# A minibinder for a phage gp6-like head-tail connector protein

Target sequence: MTALLTLEEIKAHLRVDHDADDDMLMDKVRQATAVLLAYIQGSRDKVIREDGELIQGEALTRMKGAAMRLTGMLYRNPDLAEREELLQGELPFSVSVLIYDLRCPTVL

Starting binder: MSPEEREKFEKQFKEMYEFMRKNGGPEGFKFRVTDEDFDDFTEEEAEEMRKRLEEIMAEVDAERAQ

In silico complex, binder last:
Amino acid sequence: MTALLTLEEIKAHLRVDHDADDDMLMDKVRQATAVLLAYIQGSRDKVIREDGELIQGEALTRMKGAAMRLTGMLYRNPDLAEREELLQGELPFSVSVLIYDLRCPTVL
Amino acid sequence: MSPEEREKFEKQFKEMYEFMRKNGGPEGFKFRVTDEDFDDFTEEEAEEMRKRLEEIMAEVDAERAQ
Repeated sequence: MTALLTLEEIKAHLRVDHDADDDMLMDKVRQATAVLLAYIQGSRDKVIREDGELIQGEALTRMKGAAMRLTGMLYRNPDLAEREELLQGELPFSVSVLIYDLRCPTVL
Repeated sequence: MSPEEREKFEKQFKEMYEFMRKNGGPEGFKFRVTDEDFDDFTEEEAEEMRKRLEEIMAEVDAERAQ
């Protein structure tokens, strides 16, 4: 599964200095990545190539910031992942504030 | 939370909400104010900020209705 963040990046952001949660942290990173890429719709192609390689630039930088915030929320509150609003693509304000202007309808 | 941080939070919210109302319409721009947005707030600060965010939304909505 695609990940916007490495394990090292998310552990540094959250200041986690042990290894006990590594698998869970990466699961949350992958979940956050999926939610965020779906949120920006057609702009997905500005952030990640079809082969999964990340496209360096401002869009990726903002998406990584959003992923760090959302992953942190998921880590602290595991029940957030099952909330109806997140499943319907409604991001917490603190997350959406970083990427809202990237959201672009997918061309049919 | 410092006054400067509160003002930044409010400004960012207003700018995002204005953008949404101008460009996204009801279904084109999804967000929600959640409890997790207030993790760094005391309960009183969070209640006060929620009220201020509602006031901001009402103000912007009224400007768009003109």

All structures and outcomes described here are computed predictions, and none comes from an experiment.

## The first helix and the loop's acidic residues

Trial 1 is F9H/F13L/F19E. In the starting design, the first parent, F9 and F13 rest against target F93, while F19 lies against target Y100 and D101. Predicted affinity is far lower, and the variant has no reliable placement. Plausibly, F93 loses hydrophobic cover while the new glutamate is repelled by D101.

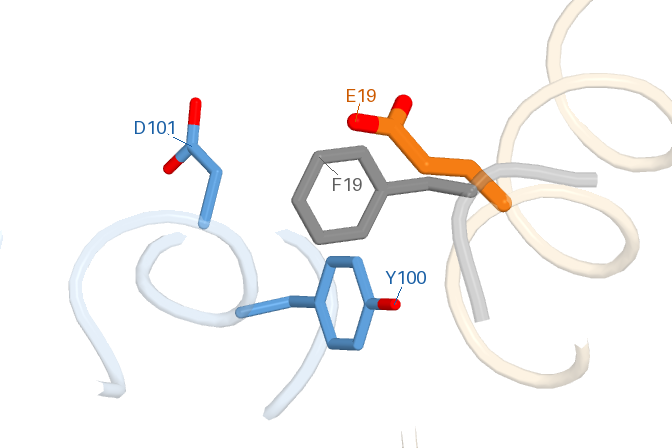
F19E beside target Y100 and D101, with the old side chain gray, the new one orange and target residues blue. Each close-up shows one of several predicted models, with close polar atoms joined by dashes; the description keeps to bonds found in a majority of the models.

Trial 2, G28D/D37M/D39Y, alters the loop. The backbone of G28 hydrogen-bonds to target R103, and D39 forms a salt bridge with target R76. D37 touches target P92 and F93 and hydrogen-bonds to S94 and the backbone of F93 and S94. The variant ranks far worse, its position uncertain. Methionine cannot reproduce those hydrogen bonds, nor tyrosine the salt bridge.

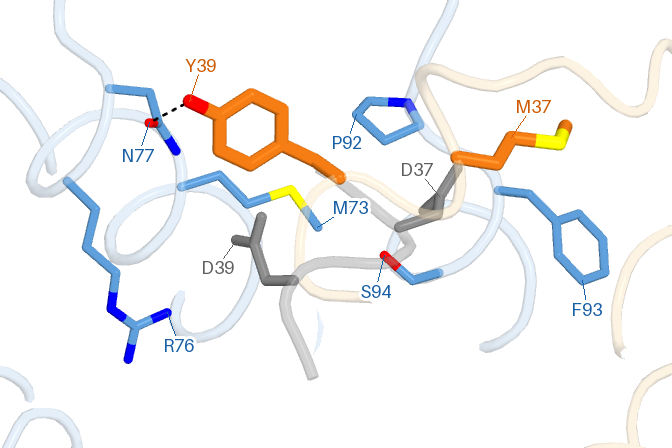
D37M and D39Y near target R76, P92, F93 and S94.

Trial 3, F9W/F13V/E36T, changes both rings beside target F93, along with E36, which lies against target M73 and L80, hydrogen-bonds to N77 and pairs with R83. Predicted affinity falls steeply, with no dependable binding mode. One larger and one smaller side chain may fit F93 poorly, and threonine lacks glutamate's reach.

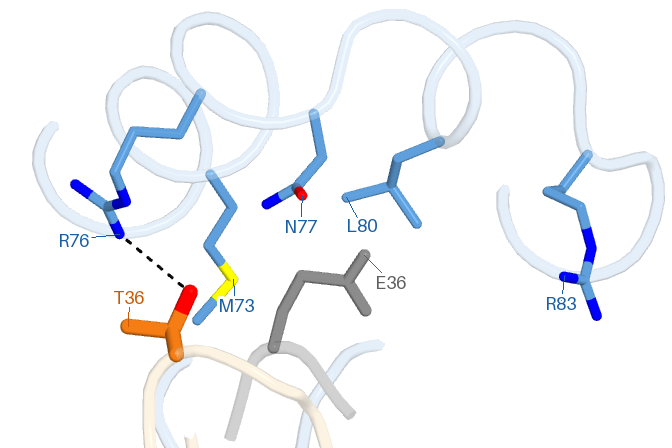
E36T among target M73, N77, L80 and R83.

## Position 16 and the strand-like stretch of the loop

Trial 4 is M16N/R32K/M57K. M16 contacts target F93, S96 and Y100, and M57 has no lasting contact. R32 touches target E85, forms a salt bridge with E90 and pairs backbone to backbone with L91 and F93. This variant ranks worse. N16 hydrogen-bonds to S96 and retains Y100 but leaves F93, while K32 keeps the backbone pairing without the salt bridge. The new hydrogen bond apparently does not repay the losses.

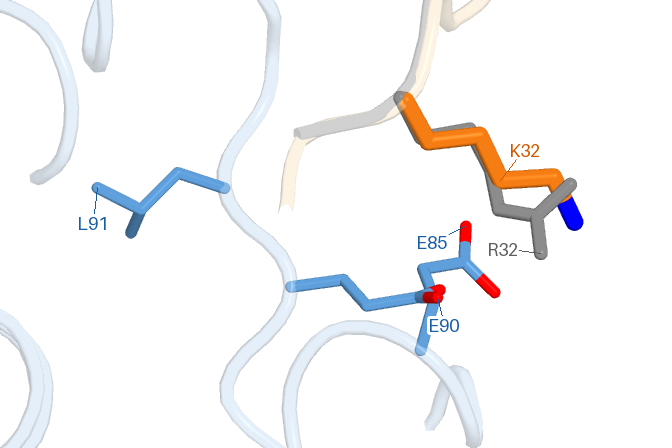
R32K beside target E85, E90 and L91.

In trial 5, K30M/T34R/D37L, the old K30 touches target G89 and E90, hydrogen-bonds to Y39 and Q88, and sits near the like charge of R103. T34 leans on target P92, and D37 bonds around S94. The result ranks far worse and cannot be placed reliably. Leucine is close to aspartate in size but accepts no side-chain hydrogen bonds, which may contribute.

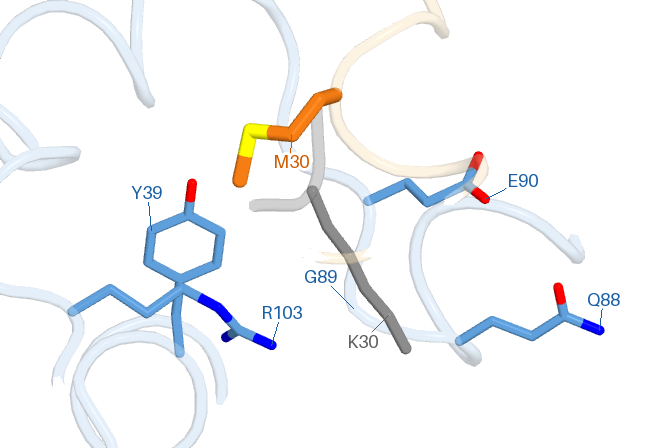
K30M, overlaid on the parent's pose, near target Y39, Q88, G89, E90 and R103.

Trial 6, K8E/M16N/M49A, replaces the methionine against target F93, S96 and Y100 and two residues without persistent target contacts. Predicted affinity is lower, and the pose is uncertain. N16 is shared with trial 4, suggesting a cost to shortening this side chain and making it polar, though the other mutations could affect the binder's fold.

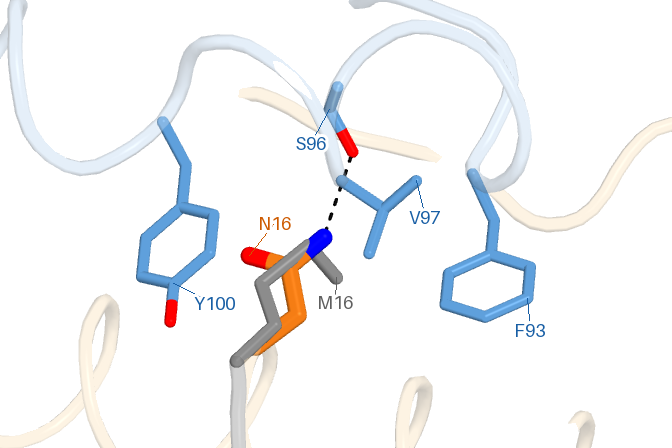
M16N facing target F93, S96, V97 and Y100.

## The loop beside target R83 and S94

Trial 7 is E15Y/E36K/D37G. E15 only grazes target Y100, whereas E36 pairs with target R83 and D37 bonds around S94. It ranks far worse, with no trustworthy pose. Lysine would bring positive charge toward R83, and glycine removes D37's carboxylate, so either could be responsible.

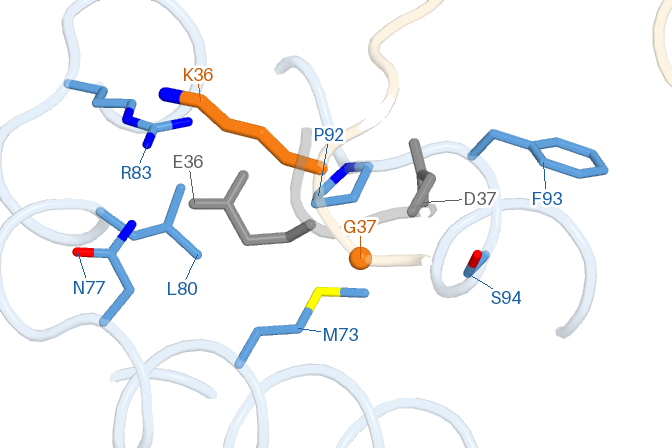
E36K and D37G, overlaid on the parent's pose, near target N77, R83, F93 and S94.

Trial 8, G28D/F31L/E36R, changes the glycine bonded to target R103, a phenylalanine brushing target E90, L91, F93 and S96, and the glutamate paired with R83. Predicted affinity is much lower, and the placement is unresolved. Repulsion is again plausible, as the new arginine would sit near target R76 and R83.

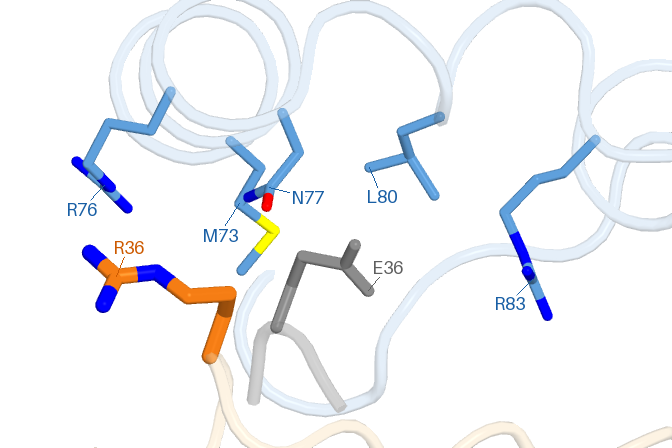
E36R near target M73, R76, N77 and R83.

Trial 9 combines M16I/G28A/E36N, at residues that meet the target's F93–Y100 surface, R103 and the M73–R83 patch, respectively. The variant ranks worse and lacks a settled pose. Branched isoleucine may fit less well than flexible methionine, and asparagine may be too short at 36.

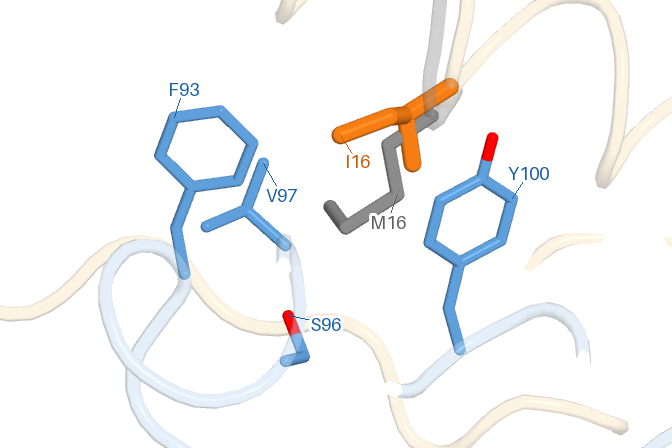
M16I against target F93, S96, V97 and Y100.

Trial 10 is F19Y/F29I/R32M. F19 rests against target Y100 and D101, F29 skims target Y39, Y100 and R103, and R32 holds the salt bridge to E90. Predicted affinity is higher, and this variant becomes the parent. Y19 keeps the same neighbors, and I29 makes no lasting contact. M32 preserves the backbone pairing and lies across target E85, L86, L91 and P92. Binder F31 also settles against target F93, and T34 hydrogen-bonds to target R83. Broader nonpolar contact may outweigh the lost salt bridge, though the gain belongs to all three mutations together.

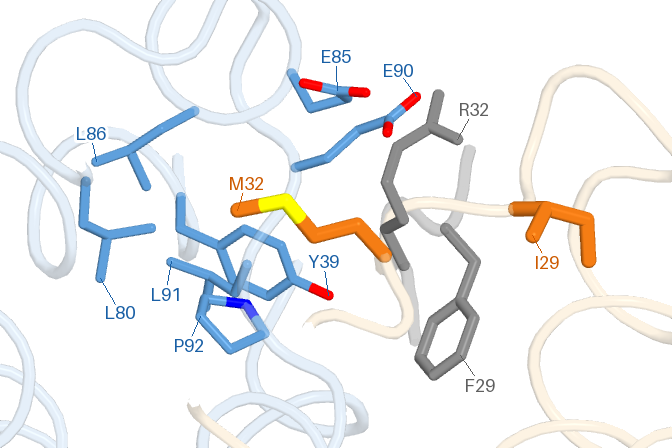
R32M and F29I with target Y39, E85, L86, E90, L91 and P92.

Trial 11 makes K30P/T34I/E36Q in the new parent. The backbone of K30 bonds to target Y39, and T34 touches target P92 and bonds to R83. E36 contacts target M73, hydrogen-bonds to R69 and N77, and pairs with R83. Predicted affinity drops sharply, leaving no credible pose. Both polar links to R83 are removed at once, and isoleucine may crowd the loop, but the cause is unresolved.

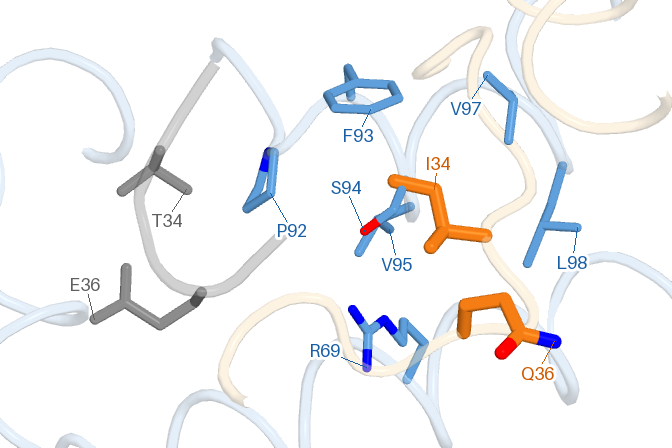
E36Q and T34I, overlaid on the parent's pose, near target R69, P92, F93 and S94.

## The face around target F93, V97 and Y100

Trial 12 is Q12V/F31Y/E36Q. Q12 touches target V97, F31 touches F93, and E36 pairs with R83. The variant ranks far worse. V12 and Y31 keep those partners, while Q36 gives up N77 and R83 and bonds to the backbone of target M73. T34 also loses R83, although Y19 and M32 add contacts. These shifts do not clearly explain so large a fall; a poorly accommodated hydroxyl on Y31 is one possibility.

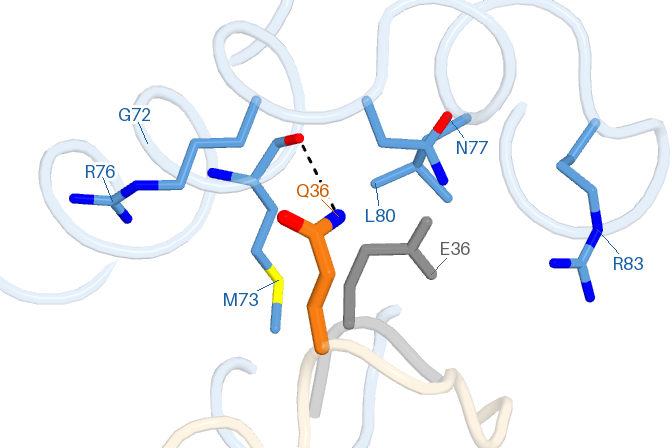
E36Q near target M73, N77 and R83.

In trial 13, M16N/Y19F/M32K, the parent's M16 touches target S96, V97 and Y100, Y19 meets Y100 and D101, and M32 spans E85, L86, L91 and P92. Predicted affinity is lower. F19 keeps its contacts, but N16 loses V97 while bonding to S96, and K32 retains only E85 and the backbone pairing. Binder T34 lets go of R83. As in trial 4, reduced nonpolar contact is a likely cost.

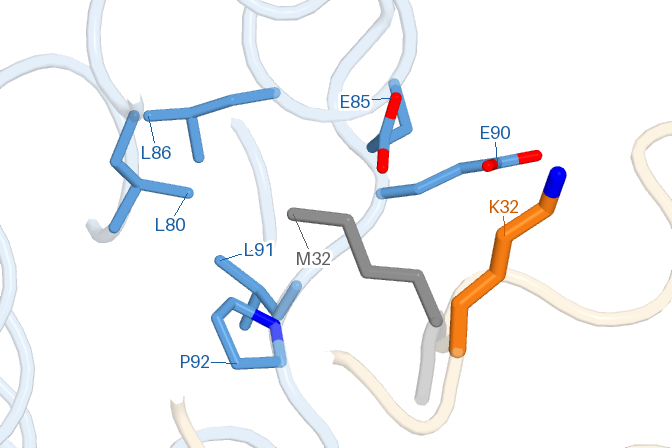
M32K beside target E85, L86, L91 and P92.

Trial 14, F13V/F31Y/D37F, changes three neighbors of target F93, including the aspartate bonded around S94. It ranks far worse, and no convincing complex emerges. Valine offers less surface than phenylalanine, and a ring at 37 cannot replace the carboxylate's bonds.

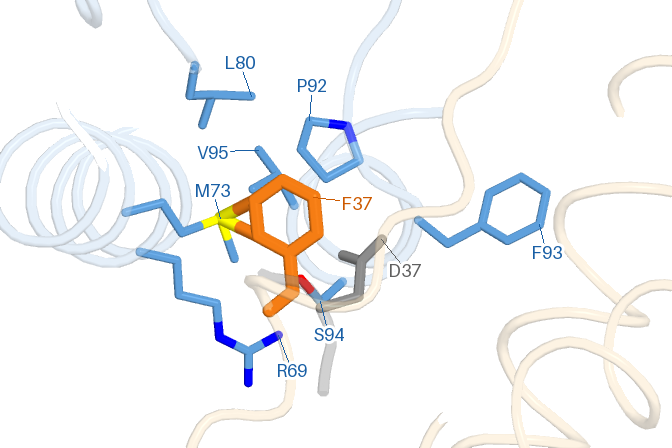
D37F near target R69, P92, F93 and S94.

Trial 15 is M16Q/I29L/D37V. M16 lies against target S96, V97 and Y100, I29 has no stable contact, and D37 bonds around S94. Predicted affinity is far lower, with the pose in doubt. The variant puts a polar group on a largely nonpolar surface and a nonpolar one at a hydrogen-bonding site, and both probably hurt.

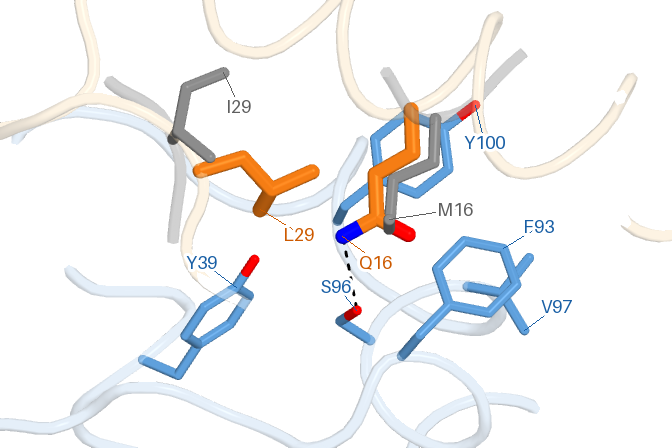
M16Q and I29L near target Y39, S96, V97 and Y100.

Trial 16 is Q12N/E15D/E36Q. Q12 touches target V97, E15 brushes Y100, and E36 bonds to N77 and R83. This one ranks better and becomes the parent. N12 and D15 only graze the target, Q36 bonds to R69 and the M73 backbone, and T34 loses R83. The contacts do not explain the gain. Q36 behaves just as in trial 12, so the salt bridge appears dispensable, and that earlier fall more likely involves V12 or Y31.

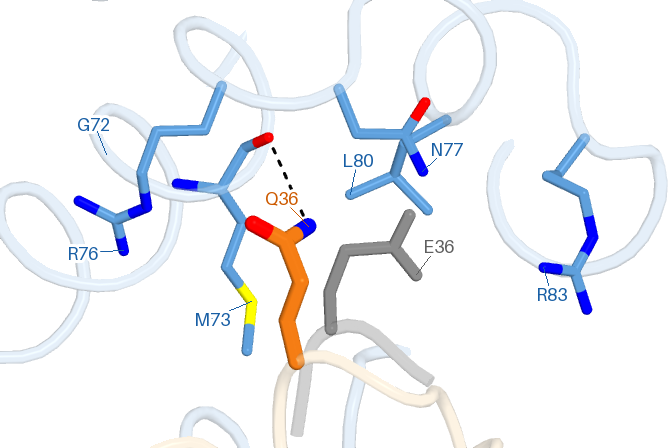
E36Q with target M73, R76, N77 and R83.

Trial 17, M16F/M20F/F31H, replaces the methionine against target S96, V97 and Y100, another that skims Y39, S96 and Y100, and the ring against F93. Predicted affinity is much lower, and the binder shifts. F16 touches F93 and Y100, and F20 touches Y100. H31 leaves F93 for E85 and E90, hydrogen-bonding to the latter, while binder K30 loses target Y39 and Q88. Extra bulk on the helix and a more polar residue at 31 may together displace the loop.

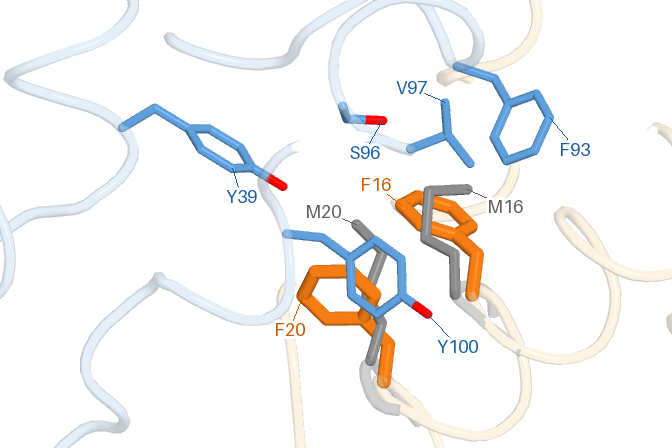
M16F and M20F near target F93, S96, V97 and Y100.

## The loop beside target Y39 and R103

Trial 18 is F9Y/Y17K/K30P. F9 rests against target F93, and Y17 has no regular target contact. K30 touches target Y39 and R103, bringing like charges together, and bonds to Y39 and Q88. The variant ranks far worse, without a dependable placement. A hydroxyl at 9 or lysine at 17 might disturb the binder's own packing, but neither can be separated from the proline.

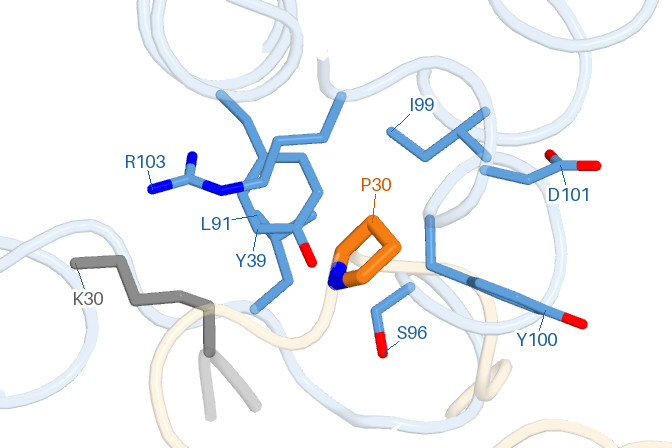
K30P, overlaid on the parent's pose, near target Y39, L91 and R103.

Trial 19 is G28A/K30P/D39E. G28 has no steady contact in this parent, K30 sits between target Y39, Q88 and R103, and D39 pairs with target R76. Predicted affinity is higher, and the mutations are kept. The backbone of A28 bonds to R103. P30 keeps the Y39 bond, touches Y39, G89, E90 and R103, and adds a backbone hydrogen bond with L91. E39 retains R76 and also bonds to N77. Binder I29 now meets target Y100 and R103, while Q36 trades its R69 and M73 bonds for contact with N77.

Proline may stiffen the loop and relieve repulsion from R103. However, it also appears in trials 11 and 18, so any benefit seems to depend on its companions.

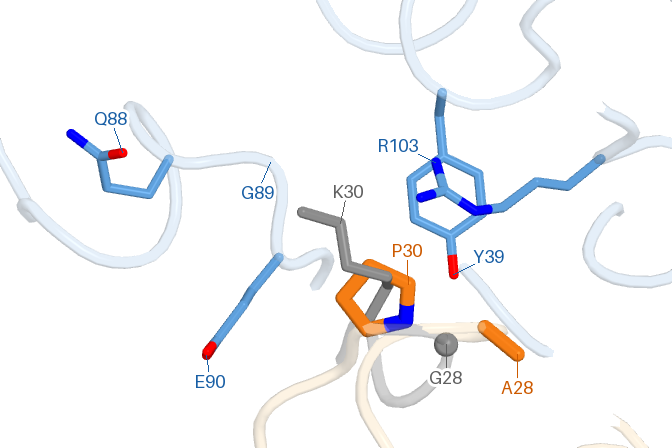
K30P and G28A beside target Y39, G89, E90 and R103.

## The interface as a whole

The best design is that of trial 19, which also carries the mutations of trials 10 and 16. It ranks far better than the start, and its interface is predicted with confidence.

Final binder: MSPEEREKFEKNFKDMYEYMRKNGGPEAIPFMVTDQDFEDFTEEEAEEMRKRLEEIMAEVDAERAQ

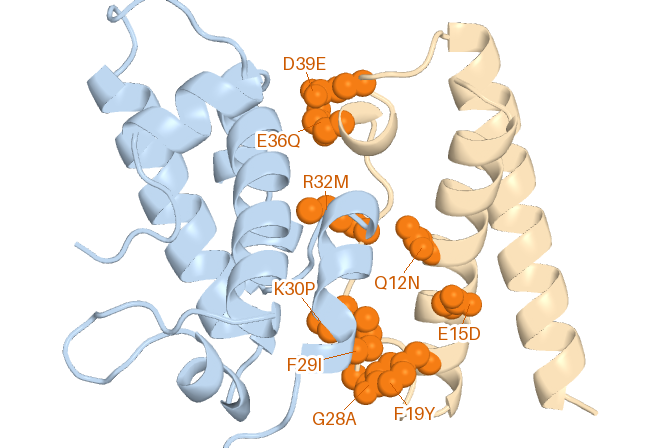
The final complex, with the target pale blue, the binder pale orange and side chains that differ from the start as orange spheres.

The predictions favor a hydrophobic enclosure for target F93, formed by binder F9, F13, F31, V33, F38 and L53. Every variant altering 9, 13 or 31 ranks far worse, even with tyrosine at 9 or 31. Next to this, target S96, V97 and Y100 appear to suit a flexible methionine at 16, with an aromatic residue at 19 against Y100 and D101.

In the loop, the predictions favor backbone pairing with target L91 and F93, methionine at 32 across L86 and P92, and aspartate at 37 for the hydrogen bonds around S94. All variants lacking that aspartate rank far worse. The best combination also has alanine and proline at 28 and 30 beside target R103, glutamine at 36, and glutamate at 39 reaching target R76 and N77.

They argue against positive charge at 36, polar or bulky replacements at 16, and acid at 19. Since every trial changes several residues, these preferences are inferred from combinations, and they are firmest where the same pattern recurs.